# Nanobody mutations against a Clostridium HPt domain-containing protein

Target, an HPt domain-containing protein from Clostridium: MNITEKDLVVEVKEKYRDLVPIFLNARLSDVEKLEVAVEFSDFETVGLIGHSIHGAGGSYGFQFASKLGEELEAAAARENSTEIIAIINSLREYLASVKVTYID

Starting nanobody, numbered sequentially along the chain: EVQLQESGGGLVQAGGSLRLSCAASGSIIGNARLGWYRQAPGKQREVVAVITSGGLTRYVDSVKGRFTISRDNAKNTVYLQMNSLKPEDTAVYYCNVKIYGADYYDEWGKGTLVTVSS

Here is the predicted structure of the unmutated complex.
């Protein structure tokens, strides 16, 4: 999964400003949980976390994160550790690079 | 900037015990995800045991009940107690420290050889 420059800019309504750091920190915690889960072949947990990222990403307008969550669900269903590891790396890179712009 | 030094490897009879230590420079052990991994000749490196940043432990099935991962934050050291050793446990054992977030960090030790004779 390749990150484009347009994927790295997310517009969020000003009223949600205080929730964005909480959301992003939760996704960083998800990266650790995913890495541990895949190392132990816990594909059920990978799928559950993927589903959660898909929903939360979509709700906050983080469409690329939401897409990665959907891809995690699919890769977990295939029990494909190599795909899962690649998606986790993309998620970590995205979280390190994403820029949030607040709008009215 | 964190450097990891493993110790405690060696030759041991099947059924025996060893305790591996991994001392970290700096004082980052308390917030880190800590892990022991091993690589047998001709095989891929595999996870053995992990302590998550939240303090939960997990073990690969082949070592459950025989191995215990622990840490001593005062000594900035992580341990692997290995009991009831089998020839299949023969491998180079690596310590790993990861920190997630803005200051992402992923450092590996140089490894310590464990040989279990039959």
């Amino acid at each position: 999964m390749n990150i484009t420059e347009k994927d790295l800019v997310v517009e969020v309504k000003e009223k949600y400003r205080d929730l964005v750091p909480i959301f992003l920190n939760a996704r960083l915690s998800d990266v650790e949980k995913l890495e541990v889960a895949v190392e132990f072949s816990d594909f059920e947990t990978v799928g559950l976390i993927g589903h959660s990222i898909h929903g939360a990403g979509g709700s906050y307008g983080f469409q690329f994160a939401s897409k990665l969550g959907e891809e995690l669900e699919a890769a977990a269903a295939r029990e494909n550790s190599t795909e899962i590891i690649a998606i986790i790396n993309s998620l970590r890179e995205y979280l390190a690079s994403v820029k949030v712009t607040y709008i009215d | 900037e964190v450097q990891l030094q493993e110790s405690g490897g060696g030759l041991v009879q099947a059924g025996g015990s060893l305790r591996l230590s991994c001392a970290a420079s700096g004082s980052i052990i308390g917030n880190a995800r800590l892990g022991w991994y091993r690589q047998a000749p001709g095989k891929q490196r595999e996870v053995v045991a992990v302590i998550t940043s939240g303090g939960l432990t997990r073990y690969v099935d082949s070592v459950k009940g025989r191995f215990t991962i622990s840490r001593d934050n005062a000594k900035n050291t992580v341990y692997l107690q290995m009991n009831s050793l089998k020839p299949e446990d023969t491998a180079v054992y690596y310590c790993n420290v990861k920190i997630y977030g803005a200051d992402y960090y992923d450092e590996w030790g140089k490894g310590t050889l464990v040989t279990v004779s039959s």

All structures and effects on binding described here are computed, and none has been tested by experiment.

## Ser53 to Phe and Tyr100 to Ile

Mutating Ser53 to Phe in CDR2 and Tyr100 to Ile in CDR3 gives a predicted loss, so the starting design remains the running best. Ser53 hydrogen-bonds to target Glu32, which Phe53 only grazes. Tyr100 lies against target Val31, Glu32 and Glu35 and hydrogen-bonds to Glu35, whereas Ile100 meets Glu35 and Asn89 with no polar group to offer. The nanobody shifts, and its Lys98 loses a salt bridge to target Glu35. The lost polar contacts may explain the result, but neither mutation is isolated.

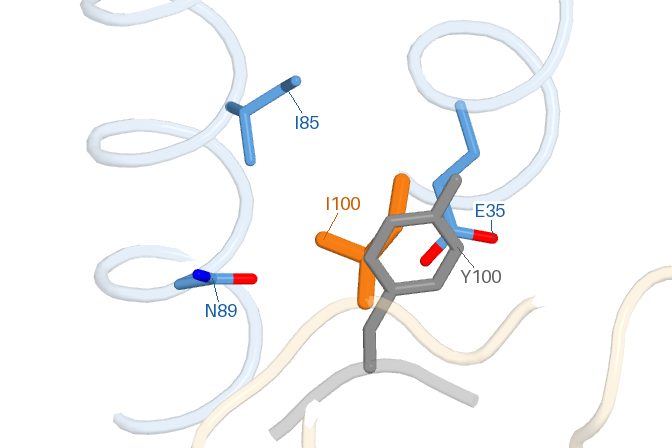
Tyr100 to Ile with the old binder laid onto the new pose, showing the old side chain in gray, the new one in orange and target Glu35, Ile85 and Asn89 in blue. Dashes in these pictures mark polar contacts in a single prediction; the discussion ignores those that don't recur across predictions.

## Tyr100 to Trp and Ala102 to Arg

With Tyr100 to Trp and Ala102 to Arg, both in CDR3, the variant comes out ahead in the prediction and becomes the running best. The pose shifts, and Trp100 gives up tyrosine's hydrogen bond but stays against target Glu35 while reaching Val38, Ile85 and Ile88, a nonpolar patch suited to a large ring. Arg102 rests against target Glu93, where alanine has no stable contact. In CDR2, Val50 gains contact with target Val36 and Thr52 hydrogen-bonds to target Glu32. Either mutation, or both, could supply the gain.

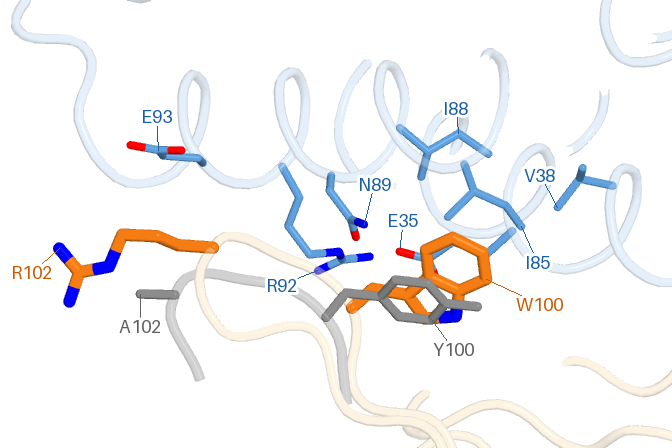
Tyr100 to Trp and Ala102 to Arg near target Glu35, Val38, Ile85, Ile88 and Glu93, with the old binder overlaid on the new pose.

## Gly55 to Glu

Gly55 to Glu in CDR2 scores below the running best and is dropped. Glycine just brushes target Glu32, and glutamate finds no lasting partner, although binder Ser53 gains a hydrogen bond to Glu32. The contacts do not explain the loss, but repulsion from this acidic surface is plausible.

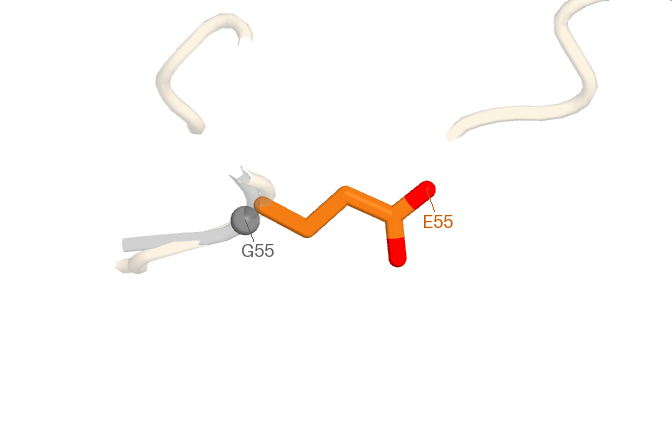
Gly55 to Glu with the old binder overlaid on the new pose and no target residue close enough to draw.

## Arg58 to Leu and Trp100 to Ala

Combining Arg58 to Leu in CDR2 with Trp100 to Ala brings a large predicted loss, and neither is kept. Arg58 lies along target Val36, Phe40 and Asp42 and forms a salt bridge with Asp42, while leucine retains only Phe40. Ala100 loses the nonpolar patch and skims target Val31 in a shifted pose. A charge pair and a broad ring contact disappear together, so their separate costs are unknown.

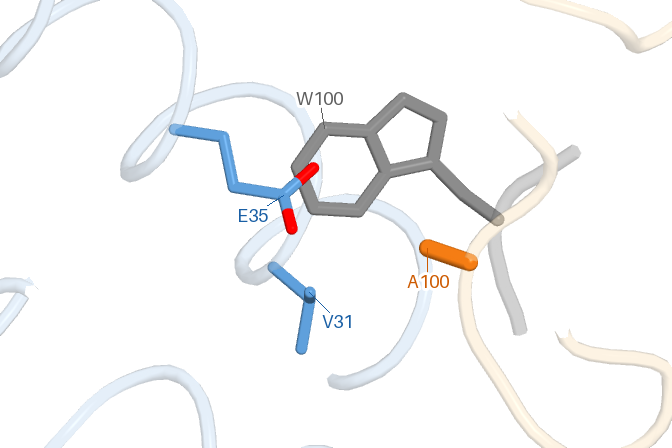
Trp100 to Ala beside target Val31 and Glu35, with the old binder superposed on the new pose.

## Gly101 to Ala

Gly101 to Ala in CDR3 makes a much poorer predicted binder, so glycine stays. Its backbone hydrogen bond to target Asn89 is lost, and alanine makes only glancing contact with target Leu28. The nanobody moves, breaking the hydrogen bonds from its Thr52 and Gly54 to target Glu32. The loop may need glycine's small size or backbone freedom to sit against Asn89.

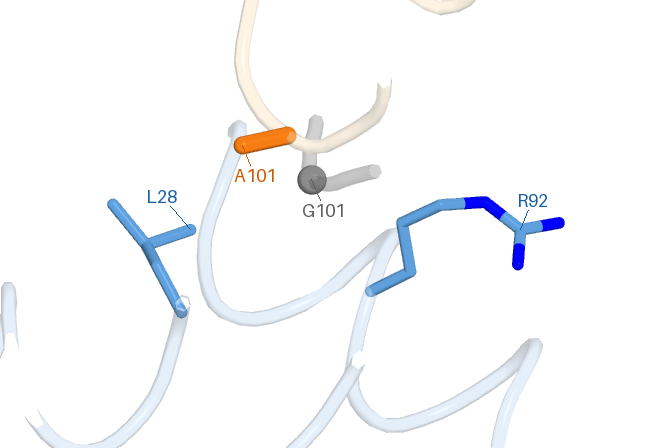
Gly101 to Ala with target Leu28 and Arg92, the old binder laid onto the new pose.

## Asn96 to Arg and Trp100 to Asn

The CDR3 pair Asn96 to Arg and Trp100 to Asn is expected to reduce affinity and is not carried forward. Arg96 turns a marginal contact with target Glu39 into a salt bridge. Asn100 hydrogen-bonds to target Glu35 but leaves Val38, Ile85 and Ile88, and the pose shifts. The new polar contacts apparently fail to make up for the missing ring, though the two effects cannot be separated.

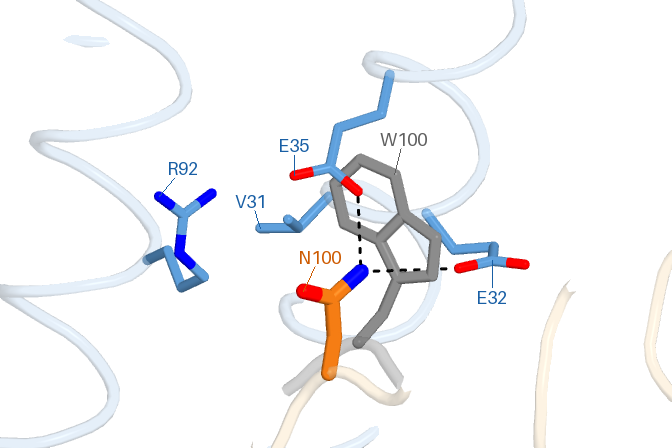
Trp100 to Asn near target Val31, Glu32, Glu35 and Arg92, with the old binder overlaid on the new pose.

## Tyr59 to Met and Trp100 to His

This variant, Tyr59 to Met in CDR2 plus Trp100 to His, falls far behind in the prediction and is set aside. Either residue at position 59 only grazes target Phe40. His100 contacts target Val31, Glu32 and Glu35 and hydrogen-bonds to Glu35, much as the original tyrosine does. The smaller, more polar ring misses the nonpolar patch, and binder Val50 loses target Val36. These changes may account for the loss, but an effect of Met59 cannot be excluded.

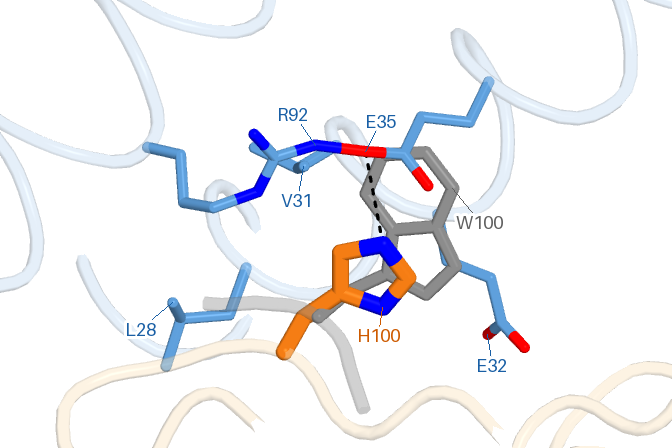
Trp100 to His among target Leu28, Val31, Glu32, Glu35 and Arg92, with the old binder superposed on the new pose.

## Gly55 to Lys

Gly55 to Lys leaves predicted binding about the same, and the running best keeps glycine. The faint contact with target Glu32 goes, and lysine makes no stable one of its own. Since this long side chain is tolerated, the earlier loss with glutamate may reflect charge more than size.

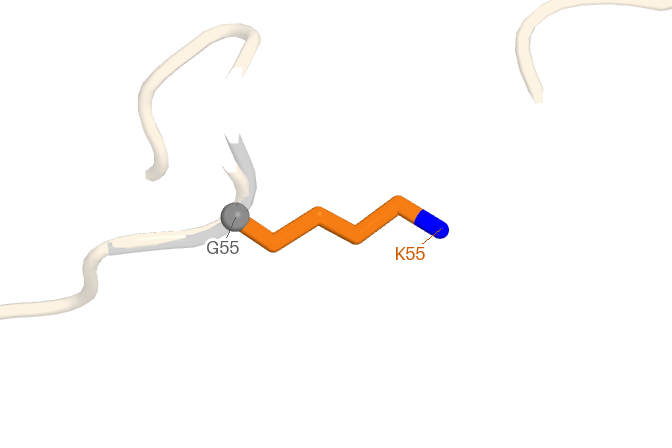
Gly55 to Lys, with no target residue near enough to be shown.

## Tyr104 to Ile

A predicted loss follows from Tyr104 to Ile in CDR3, so tyrosine is retained. Its ring rests on target Ile85 and Asn89, while the shorter, branched isoleucine has no steady hold on the target. Binder Arg102 also loses target Glu93, suggesting that Tyr104 helps keep this stretch of loop against the helix.

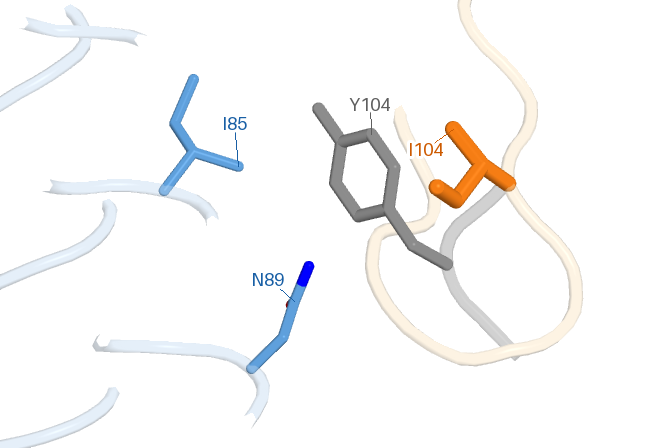
Tyr104 to Ile beside target Ile85 and Asn89.

## Tyr59 to Trp

Tyr59 to Trp scores about level with the running best and is not adopted. Both rings make only light contact with target Phe40, so the extra aromatic surface seems to go unused at this edge of the interface.

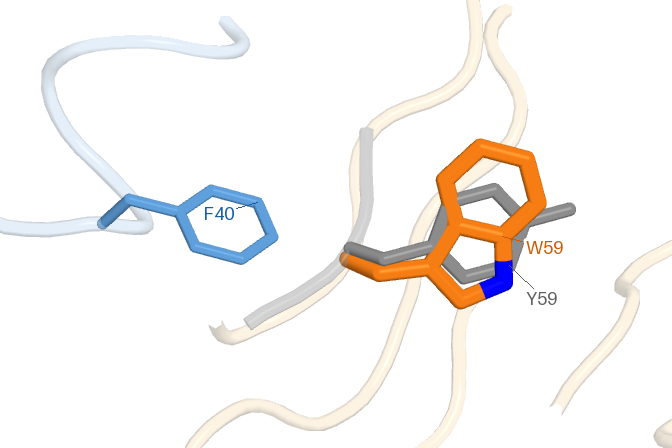
Tyr59 to Trp next to target Phe40.

## Arg33 to Leu

Arg33 to Leu in CDR1 is expected to enhance affinity and joins the running best. Arginine forms a salt bridge with target Glu39, whereas leucine fits against Glu35 and Glu39 without one. Binder Ser53 gains a hydrogen bond to target Glu32 and Trp100 reaches target Arg92, while Leu56 loses contact with Glu32. Glutamate has a nonpolar stem that leucine can cover, and the salt bridge may be dispensable because binder Lys98 also pairs with Glu39.

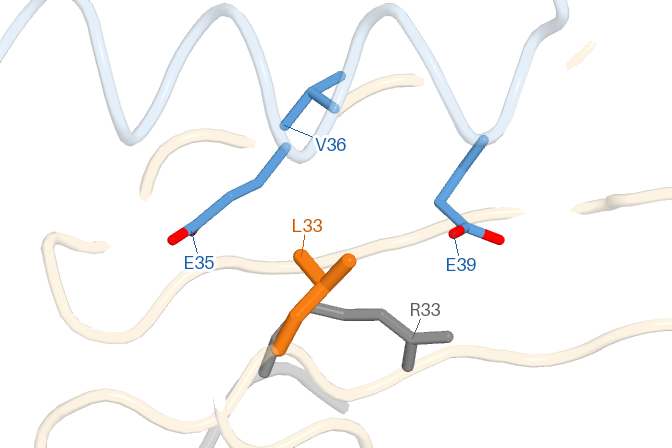
Arg33 to Leu with target Glu35, Val36 and Glu39.

## Leu56 to Phe and Lys98 to Gln

Leu56 to Phe in CDR2, together with Lys98 to Gln in CDR3, comes out behind in the prediction, and both are discarded. Phe56 touches the same target residues as leucine, Lys33 and Val36. Gln98 replaces the salt bridge to target Glu39 with a hydrogen bond. Elsewhere, binder Arg102 gains a salt bridge to target Glu93, but Leu33 and Trp100 lose target Glu39 and Arg92, respectively. Removing the charge at position 98 is a plausible cause, though it is not tested alone.

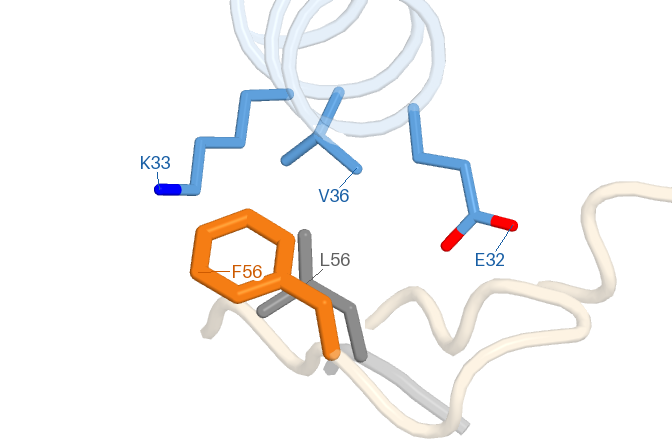
Leu56 to Phe near target Glu32, Lys33 and Val36.

## Trp100 to Phe

Trp100 to Phe yields a better predicted binder, which takes over as the running best. Phenylalanine keeps the contacts with target Glu35, Ile85, Ile88 and Arg92 and gives up Val38. No new contact explains the gain. A compact, wholly nonpolar ring may simply fit between the target's helices more comfortably.

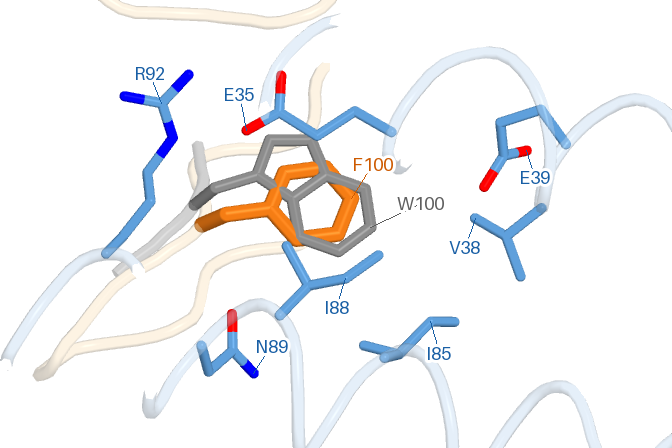
Trp100 to Phe among target Glu35, Val38, Ile85, Ile88 and Arg92.

## Asp103 to Asn

The prediction is essentially unchanged by Asp103 to Asn in CDR3, so aspartate remains. Neither residue has a stable contact with the target, which probably explains why removing this negative charge matters little.

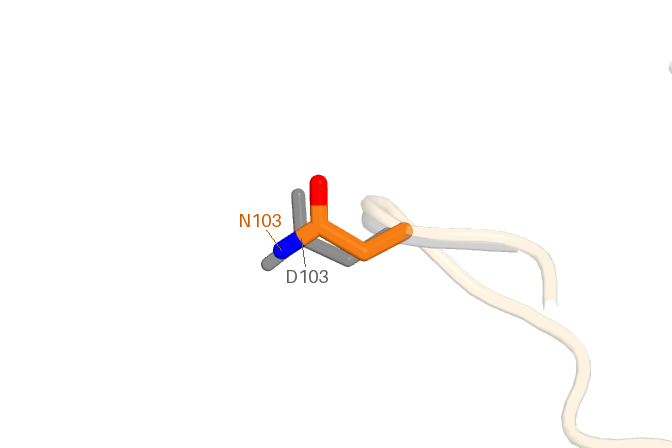
Asp103 to Asn, with no target residue within drawing range.

## Lys98 to Asn and Phe100 to Tyr

With Lys98 to Asn and Phe100 to Tyr, the variant scores far below the running best and is dropped. The pose shifts, and Asn98 lies against target Lys33, having lost the salt bridge to Glu39. Tyr100 leaves the nonpolar patch and merely brushes target Asp30, Lys33 and Ser52. The missing charge, a hydroxyl poorly suited to the patch, or both could be responsible.

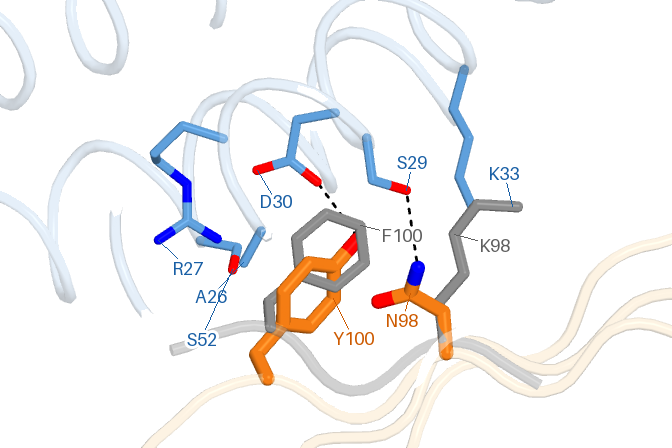
Phe100 to Tyr and Lys98 to Asn near target Ala26, Arg27, Ser29, Asp30, Lys33 and Ser52, with the old binder laid onto the new pose.

## Gly101 to Leu

Gly101 to Leu is expected to reduce affinity, and glycine is again kept. Leucine leans on target Arg92 and binder Phe100 gains target Val38, but the backbone hydrogen bond to Asn89 disappears. Alanine loses the same bond, which suggests that the backbone arrangement here is worth more than added side-chain contact.

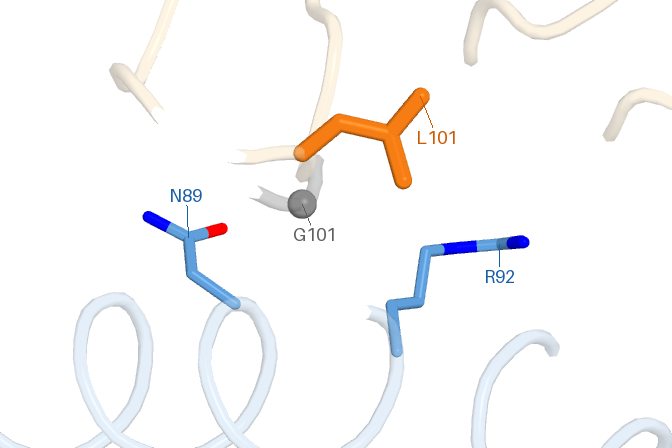
Gly101 to Leu beside target Asn89 and Arg92.

## Phe100 to Leu

Phe100 to Leu produces a large predicted loss, leaving the running best as it is. Leucine still meets target Glu35 and Ile88 and adds Asn89, but it loses Ile85 and Arg92. Binder Tyr104 also parts from Ile85. Nonpolar character alone therefore seems insufficient, and the patch may require the reach and flat face of a ring.

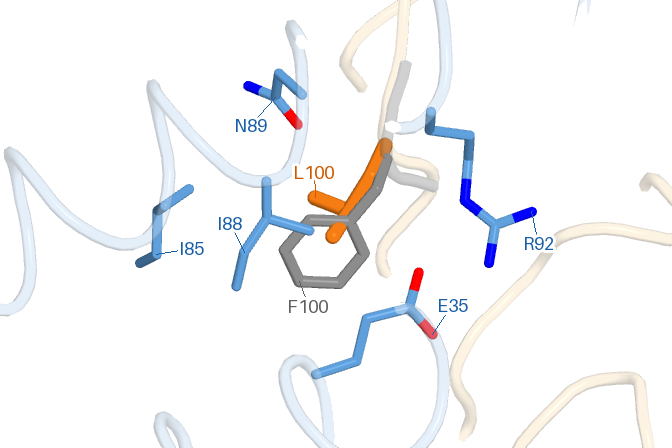
Phe100 to Leu with target Glu35, Ile85, Ile88, Asn89 and Arg92.

## Arg33 to Leu, Tyr100 to Phe and Ala102 to Arg

The overall best design carries these three mutations and is a far better predicted binder than the starting nanobody, with a confidently modeled interface.

Final sequence: EVQLQESGGGLVQAGGSLRLSCAASGSIIGNALLGWYRQAPGKQREVVAVITSGGLTRYVDSVKGRFTISRDNAKNTVYLQMNSLKPEDTAVYYCNVKIFGRDYYDEWGKGTLVTVSS

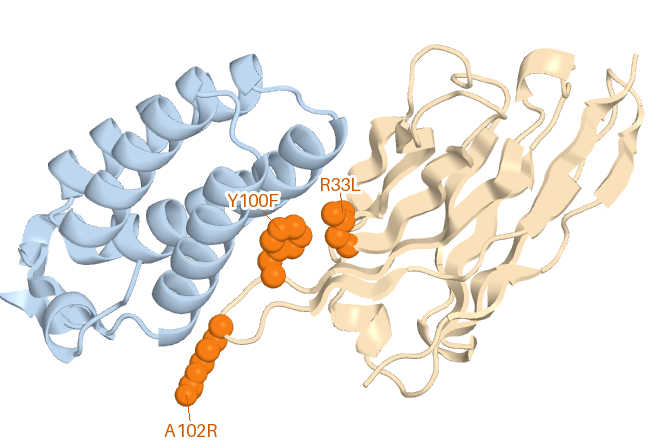
The whole final complex, with the target in pale blue, the binder in pale orange and the changed side chains Leu33, Phe100 and Arg102 as orange spheres.

## What the target wants from a binder

The predictions favor a nonpolar aromatic ring at binder position 100, set against target Glu35, Ile85, Ile88 and Arg92. Phenylalanine scores above tryptophan and far above leucine. Nearby, they favor Gly101, whose backbone bonds to target Asn89, and Tyr104, which covers target Ile85 and Asn89. Arg102 contacts target Glu93, but its own contribution is untested.

Along the target's acidic helix, leucine is preferred to arginine at binder position 33, so a nearby glutamate does not always call for a positive partner. The best model keeps salt bridges from binder Lys98 to target Glu39 and from Arg58 to target Asp42. Variants lacking them fall behind, although each carries a second mutation. Binder Thr52, Ser53 and Gly54 hydrogen-bond to target Glu32, and framework Tyr37 to target Glu39, while the nonpolar Val47, Val50 and Leu56 together cover target Val36 and Phe40.

The predictions argue against replacing Gly101, trading the Tyr104 ring for isoleucine or placing glutamate at position 55. Small or polar replacements at position 100 also appear unfavorable, on the evidence of paired mutations. Lysine at 55, tryptophan at 59 and asparagine at 103, which make little or no target contact, offer no predicted gain.